An arginine in a helical stretch of the target stood out at this site, because the starting antibody met it with both backbone hydrogen bonds and side-chain packing. The target was a TonB family protein from Rhodobacterales, possibly just one domain of it.

Target sequence: MARISSVGRPSVNARGTAVVRFTINARGGLSSAGIVRSSGSRQLDNAAVQVIHNAIPFLRPPAGARRTFSINIQGR

Starting antibody Fv: VH: DVQLKQSGPGLVQPSQSLSITCTVSGFSLTDYSVHWVRQSPGKGLEWLGVIWLEGDTRYNAAFISRLTISKDNSKSQVFFKMNSLQANDTGIYYCGREGFFPAMSYWGQGTSVTVSS VL: DIQMTQTTSSLSASLGDRVTISCRASQDIDKNVNWYQQKPDGTVKLLIYYANRLYSGVPSRFSGSGSGTDYSLTISNLEQEDIATYFCQQYYSKALTFGGGTKLEIK

Computed backbone of the complex, before any changes:
Amino acid sequence: MARISSVGRPSVNARGTAVVRFTINARGGLSSAGIVRSSGSRQLDNAAVQVIHNAIPFLRPPAGARRTFSINIQGR
Amino acid sequence: DVQLKQSGPGLVQPSQSLSITCTVSGFSLTDYSVHWVRQSPGKGLEWLGVIWLEGDTRYNAAFISRLTISKDNSKSQVFFKMNSLQANDTGIYYCGREGFFPAMSYWGQGTSVTVSS
Amino acid sequence: DIQMTQTTSSLSASLGDRVTISCRASQDIDKNVNWYQQKPDGTVKLLIYYANRLYSGVPSRFSGSGSGTDYSLTISNLEQEDIATYFCQQYYSKALTFGGGTKLEIK
């Protein structure tokens, strides 16, 4: 099961940083994922969301735990 | 139940502005981006722009000088405003919720817009 | 902008048939393509994302394929409810663009 800290860097050759917000459901899947701040590159933005999607399943959050996170996804 | 309900005028005079409100339910605008597209006989489906979770936007370059997308997360409303309408702006305007990729997984019912001379 | 071309604007087929709808991008879009269904009443549904991934709740008779510049949507075992117009859409570039659509009619 994936930890939030194990979300990898995309292999996209594009500079910049995308900020992605995502919510984990009770079963470790995604309820939502979306761009908070664009990197300026569609390719990096797409890869950033895909990295989050590809990390499914996450560790199941305990009842009452934080389930919404924002993460910076940096290009190369 | 995810729903996007659109309101706005259907008949617009040339040079006037178009305003459409997309009211959403079943999800939060803090969790999902919203896109706007239109469908016209001459150009088919055209992407107009997106508003992201905290209000950042990106517009189709052809519309950036006259298009503003904004929202109020607490009211669950997304606002579309386009200025200086001409006859070739006639069409059906949709808002839609983005899924995991820039895919509109749920669409509004559409707002039919006629720009009459 | 990336142009998406659906050269077949309409087609007719019989119930139970298998049809393939083609979409070509003006450059390599690395599977960054979605497929939509627009019913005659104007309602639009997402069918396929990322070239070949079936969206939740979409019947398995729908499938997507392709890579590079060439993509297709296949509908097997056509049903009456499949009367619709089908659009591809790329999300590789800043400006999202759509194909011109392929209208499917059932004989």

That arginine was R42. Light CDR3 faced its helix, heavy CDR2 lay against the strand around I35, and heavy CDR1 reached S31 and S32. Binder residues are labelled heavy or light and numbered sequentially along each chain, and unlabelled residues belong to the target. Each candidate was built from the incumbent, the best design up to then, and compared with it. Every structure, gain, loss and tie here was estimated by computation, not measured.

## Candidate 1

Change: heavy P102L + light Y91E. The CDR3 proline had packed against N46, and the tyrosine had hydrogen-bonded to N46 through the backbone. Predicted effect on the binder's hold: tighter, so this became the incumbent.

Light E91 and the unchanged heavy E98 formed salt bridges with R42, while light S93 and light K94 lost their backbone bonds to it. Heavy L102 found no lasting contact. Charge pairing may have helped, but the replacements were not tested separately.

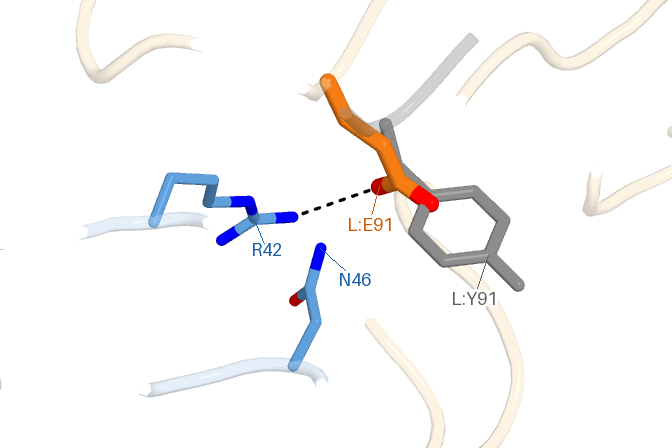
Light Y91E near R42 and N46, with the old side chain gray, the new one orange and target residues blue. These views use one predicted model apiece and draw its polar contacts as dashes; some don't hold up in repeat predictions, and the text doesn't count them.

## Candidate 2

Light K94Y replaced a lysine that only grazed G40 and R42. Here's my read of the prediction: probably a large gain in affinity. It was carried forward.

The tyrosine packed against S41 and R42 and hydrogen-bonded to D45. Aromatic rings sit well against arginine, so the likely benefit was filling underused space while removing a positive charge near R42.

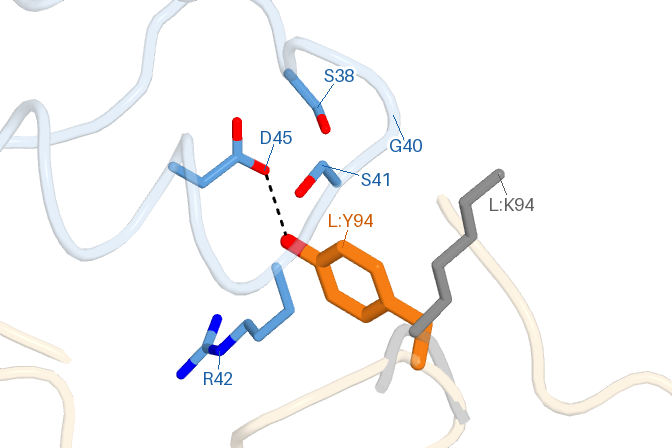
Light K94Y with S41, R42 and D45.

## Candidate 3

In heavy G99M + light Y92W, the glycine had no regular partner, while the tyrosine packed against Q43 and hydrogen-bonded to it. Carrying both, the modelled complex appeared as stable as the incumbent, which stayed.

Heavy M99 found no partner either. Light W92 kept the packing without the hydrogen bond, suggesting that bond was dispensable.

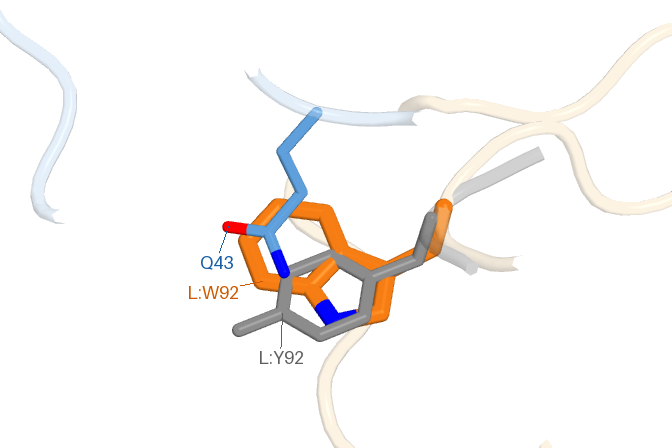
Light Y92W beside Q43.

## Candidate 4

Heavy F100 rested on S32, A33 and H53. The binder with heavy F100L was predicted to be a comparable hit to the incumbent and was not kept.

Leucine covered the same residues and added a backbone hydrogen bond to H53. This patch apparently accepted nonpolar bulk without requiring a ring.

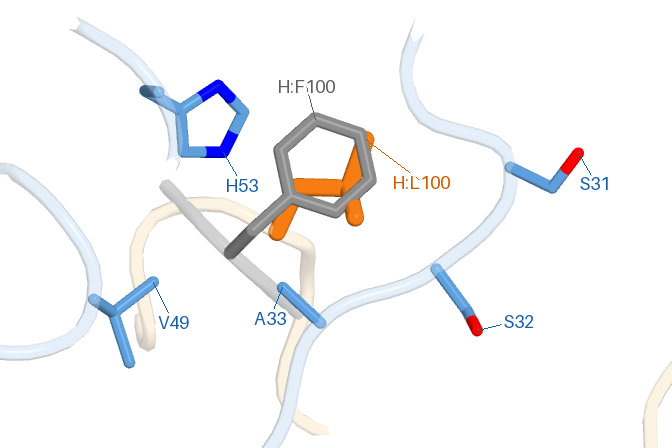
Heavy F100L with S32, A33 and H53.

## Candidate 5

Change: heavy F101L + light Y94F. The phenylalanine had leaned on H53, and the tyrosine had packed against S41 and R42 while bonding to D45. Predicted effect on the hold: neither tighter nor looser, so the incumbent stood.

Heavy L101 still reached H53. Light F94 retained only the R42 packing, which suggests that the ring mattered more than its hydroxyl.

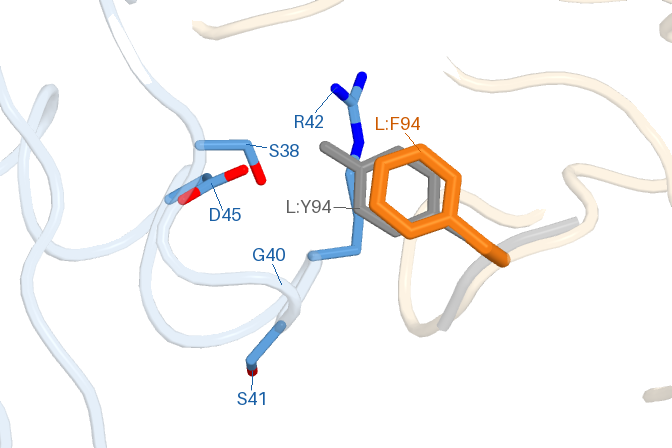
Light Y94F with S41, R42 and D45.

## Candidate 6

Heavy W52V + heavy L53V shrank neighbouring CDR2 residues. The tryptophan had covered I35 and S38. The leucine had packed against R21, G34, I35 and V36, sharing a backbone hydrogen bond with I35. My read of the prediction: probably a large loss in affinity. The pair was dropped.

Heavy V52 merely brushed the strand, and heavy V53 kept only V36. Heavy Y32 lost its bond to S31, and heavy E54 its salt bridge to R21. New contacts, including a heavy D31 salt bridge to R21, apparently could not make up for the lost coverage.

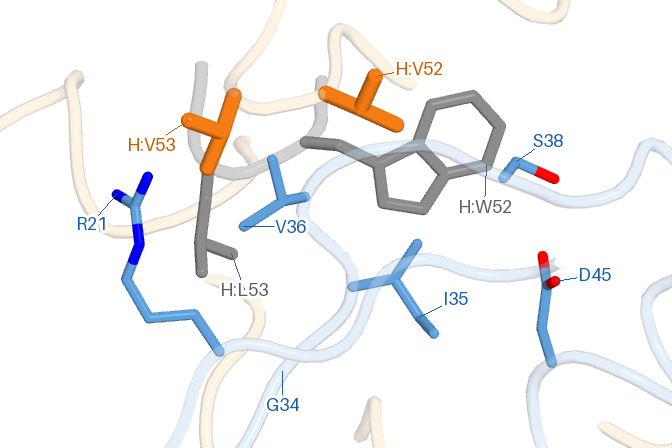
Heavy W52V + heavy L53V with R21, I35, V36 and S38.

## Candidate 7

Heavy L53E + light Y94W replaced the leucine on the I35 strand and the tyrosine against S41, R42 and D45. Carrying these, the complex was predicted to be far less stable than the incumbent, and both were discarded.

No reliable binding arrangement emerged, so there were no contacts to interpret. A charge against I35 and V36 could be costly, and the larger ring might also have fitted poorly.

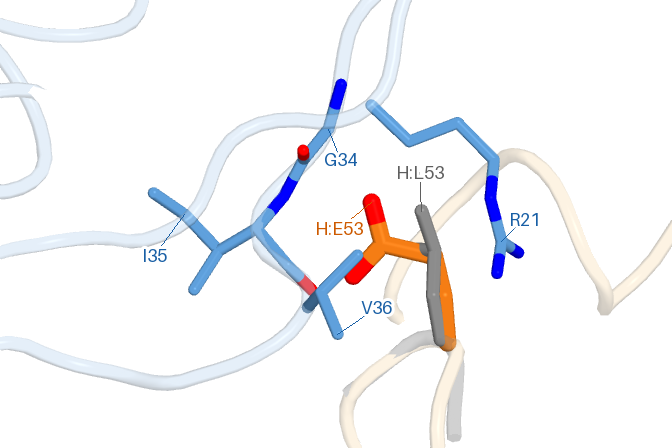
Heavy L53E laid onto the earlier design's pose, with R21, G34, I35 and V36.

## Candidate 8

Heavy L53R + heavy L102F changed the same strand-facing leucine and the CDR3 leucine, which by now packed against N46 and made a backbone bond to R42. This binder was computed to be a far weaker hit and was rejected.

The model could not place it with confidence. Repulsion from R21 or crowding against the helix might explain that, but both are guesses.

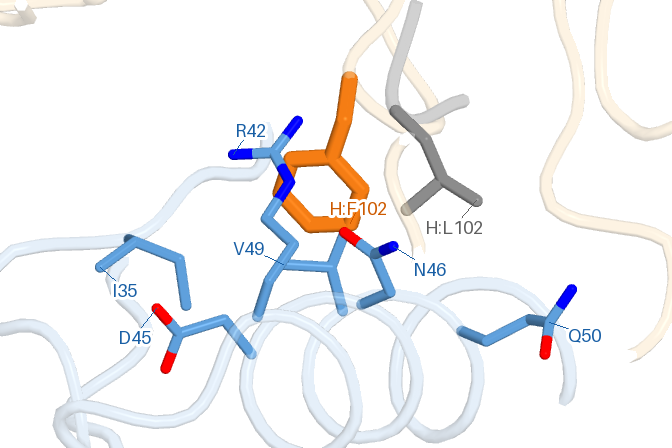
Heavy L102F with R42, N46 and V49.

## Candidate 9

Change: heavy S33D + light L96Y. The CDR1 serine had only skimmed I35, and the leucine had packed against R42. Predicted effect on the hold: much looser, leaving the incumbent in place.

Light Y96 packed against R42 and hydrogen-bonded to it, but heavy L102 lost its contacts with R42 and N46. Heavy D33 remained marginal. The tyrosine may have displaced a neighbour, or the aspartate may have been poorly suited beside nonpolar I35.

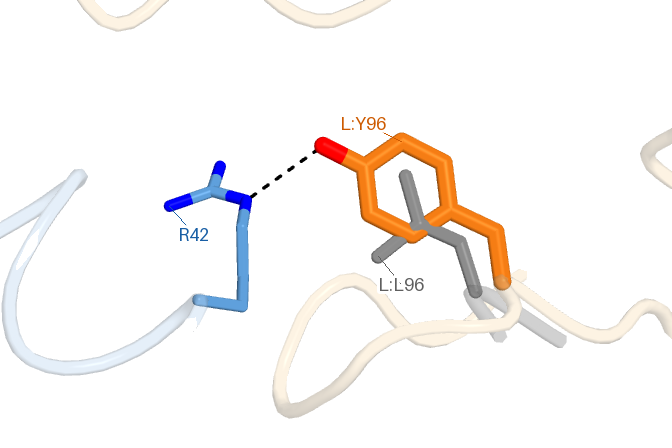
Light L96Y beside R42.

## Candidate 10

Heavy D31G + light L96F removed an aspartate lying on S32 and enlarged the leucine against R42. Going by the model, there was probably no real difference in affinity, and neither was retained.

Heavy G31 hardly reached the target, while light F96 preserved the R42 packing. Light Y92 gained a backbone bond to Q43, and light E91 lost one to N46. A ring therefore seemed tolerable at light 96, pointing to the hydroxyl or heavy S33D as the previous candidate's problem.

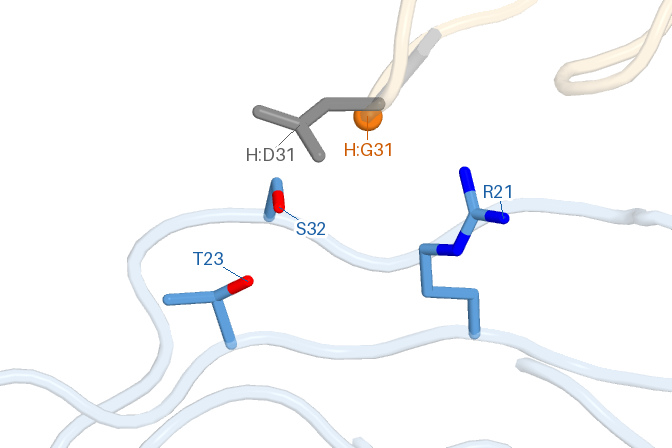
Heavy D31G with R21, T23 and S32.

## Candidate 11

In heavy T30K + heavy L53V, the threonine had made a backbone bond to R21, and the leucine had spanned R21 and G34 through V36. With both replaced, the modelled complex appeared far less stable than the incumbent and was set aside.

Heavy K30 kept the backbone bond, but heavy V53 again held only V36. Heavy Y32 let go of S31, and heavy E54 switched its salt bridge from R21 to R37. The resemblance to candidate 6 implicates the shared valine, although it was never tested alone.

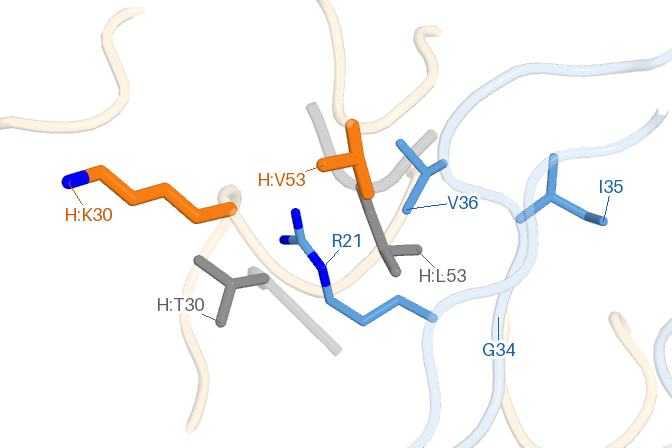
Heavy T30K + heavy L53V with R21, G34, I35 and V36.

## Candidate 12

Light Y92 packed against and bonded to Q43, and light L96 lay against R42. The binder with light Y92F + light L96R was predicted to be a weaker hit, so it went no further.

Light F92 kept the packing alone, a change that had seemed harmless with tryptophan. Light R96 brought a positive charge close to R42, making repulsion the likelier cause.

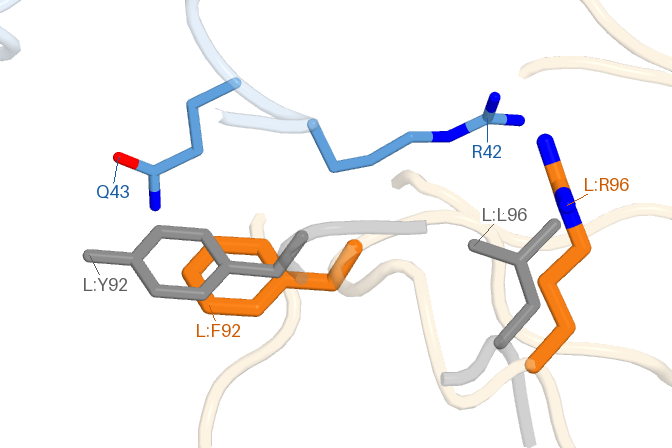
Light Y92F + light L96R with R42 and Q43.

## Candidate 13

Change: heavy L53F + heavy R58K. The leucine had covered R21 and the I35 strand, and the CDR2 arginine had hydrogen-bonded to the G40 backbone. Predicted effect on the hold: much looser. The incumbent remained.

Heavy F53 packed against the same residues but lacked the I35 backbone bond. Heavy K58 had no stable partner, and heavy Y32 lost S31 and S32. The ring may have disturbed the fit along the strand, though losing the arginine could also have mattered.

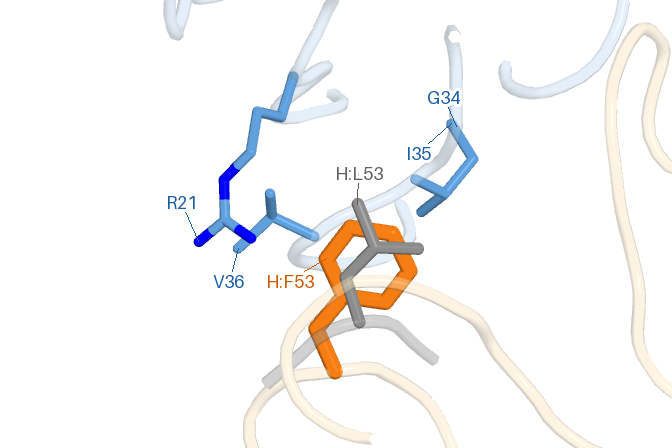
Heavy L53F with R21, G34, I35 and V36.

## Candidate 14

Heavy Y32M + light L96H replaced a tyrosine that packed against S32 and bonded to the S31 backbone, plus the leucine on R42. My read of the prediction: probably a loss in affinity. Neither advanced.

Both new side chains kept the packing, but methionine could not supply the S31 bond. That loss, or a more polar neighbour for R42, could account for the result.

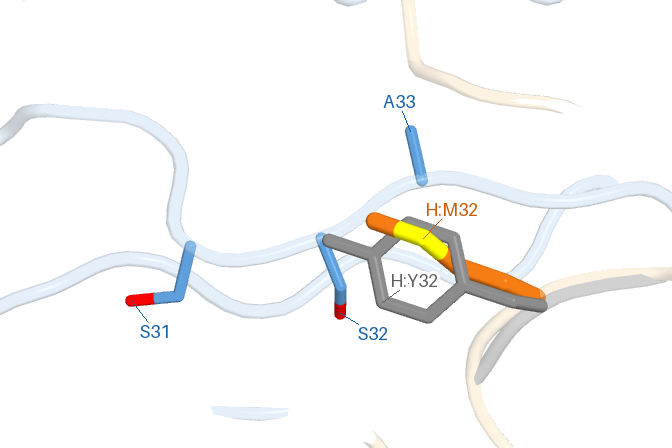
Heavy Y32M with S31, S32 and A33.

## Candidate 15

Heavy F101I + light E91Y replaced the phenylalanine on H53 and restored the original tyrosine at light 91. The glutamate there had packed against R42, formed a salt bridge with it and made a backbone bond to N46. Carrying this pair, the modelled complex appeared more stable, and it became the incumbent.

Light Y91 made backbone bonds to R42 and N46 and packed against N46. Heavy I101 had no persistent contact, and heavy L102 lost its R42 bond. A better fit against the helix is plausible, though either replacement could have contributed. The light E91 salt bridge was evidently not essential, so heavy P102L may have mattered more in candidate 1 than its contacts implied.

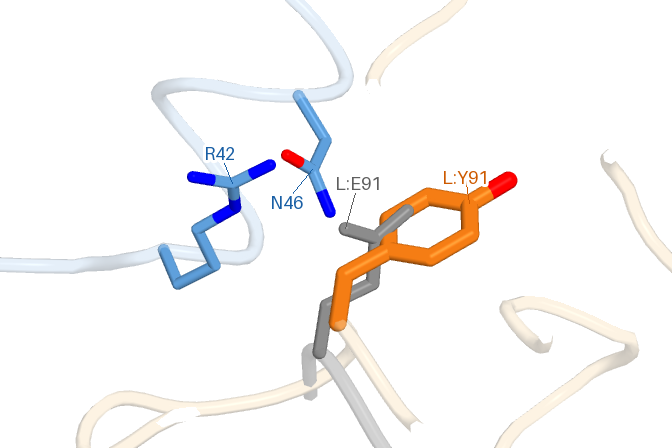
Light E91Y with R42 and N46.

## Candidate 16

Heavy G99 just grazed A33, while light Y92 still packed against and bonded to Q43. The binder with heavy G99D + light Y92M was computed to be a comparable hit and was not adopted.

Heavy D99 made no consistent contact, and light M92 only brushed R42, Q43 and N46. The Q43 contact seemed to contribute little.

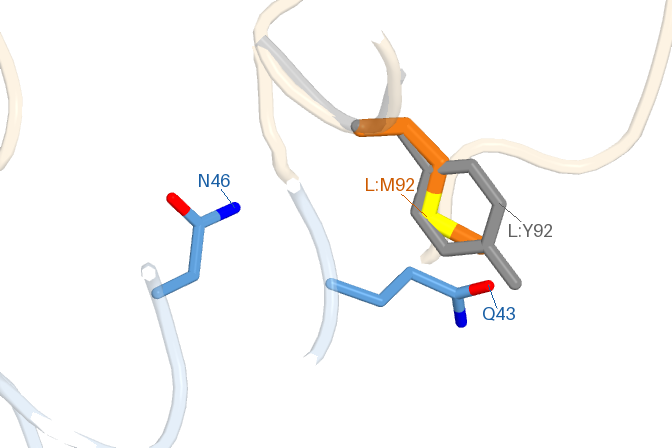
Light Y92M with Q43 and N46.

## Candidate 17

Change: heavy D31E + light S93A. The aspartate had made only glancing contacts around R21 and S32, as had the serine with R42 and Q43. Predicted effect on the hold: neither tighter nor looser, so the incumbent stayed.

Heavy E31 packed against S32, and light A93 barely reached R42. Both positions looked peripheral.

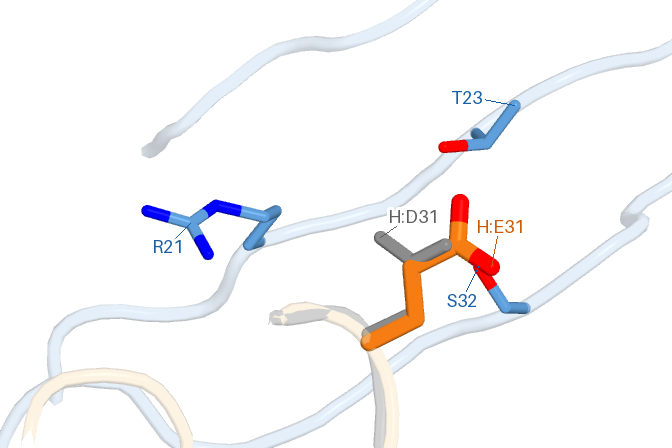
Heavy D31E with R21, T23 and S32.

## What the predictions favor

The best design overall was candidate 15, which differed from the start by heavy F101I + heavy P102L + light K94Y. It was predicted to bind far better than the starting antibody, with a confidently modelled interface.

Final sequence: VH: DVQLKQSGPGLVQPSQSLSITCTVSGFSLTDYSVHWVRQSPGKGLEWLGVIWLEGDTRYNAAFISRLTISKDNSKSQVFFKMNSLQANDTGIYYCGREGFILAMSYWGQGTSVTVSS VL: DIQMTQTTSSLSASLGDRVTISCRASQDIDKNVNWYQQKPDGTVKLLIYYANRLYSGVPSRFSGSGSGTDYSLTISNLEQEDIATYFCQQYYSYALTFGGGTKLEIK

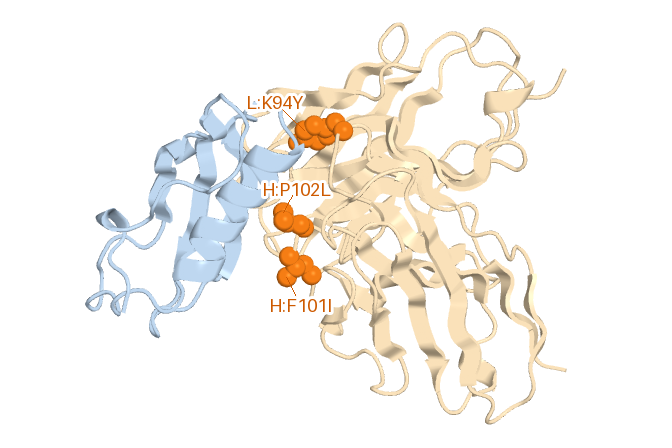
The whole final complex, with the target pale blue, the binder pale orange and side chains that differ from the start as orange spheres.

Around R42, the predictions favored an aromatic ring at light 94, where tyrosine gave the only large gain, and leucine or phenylalanine at light 96. In the best design, heavy E98 supplied the opposite charge, light Y91 bonded to the helix through the backbone, and heavy L102 packed against N46 and V49.

Along the strand, they favored keeping heavy W52 and especially heavy L53, with its close packing and backbone bond to I35. Every candidate that altered that leucine fared far worse, though each carried another replacement too. Heavy E54 and heavy D56 paired with R21 and R37, while heavy Y32 and heavy R58 bonded to the target backbone at S31 and G40. Heavy 100 accepted phenylalanine or leucine, and heavy 31, heavy 99, light 92 and light 93 tolerated the replacements tried without a predicted gain of their own.

The predictions argued against positive charge beside R42, charged residues against I35, shrinking or enlarging heavy L53, and giving up the hydrogen bonds to the target backbone.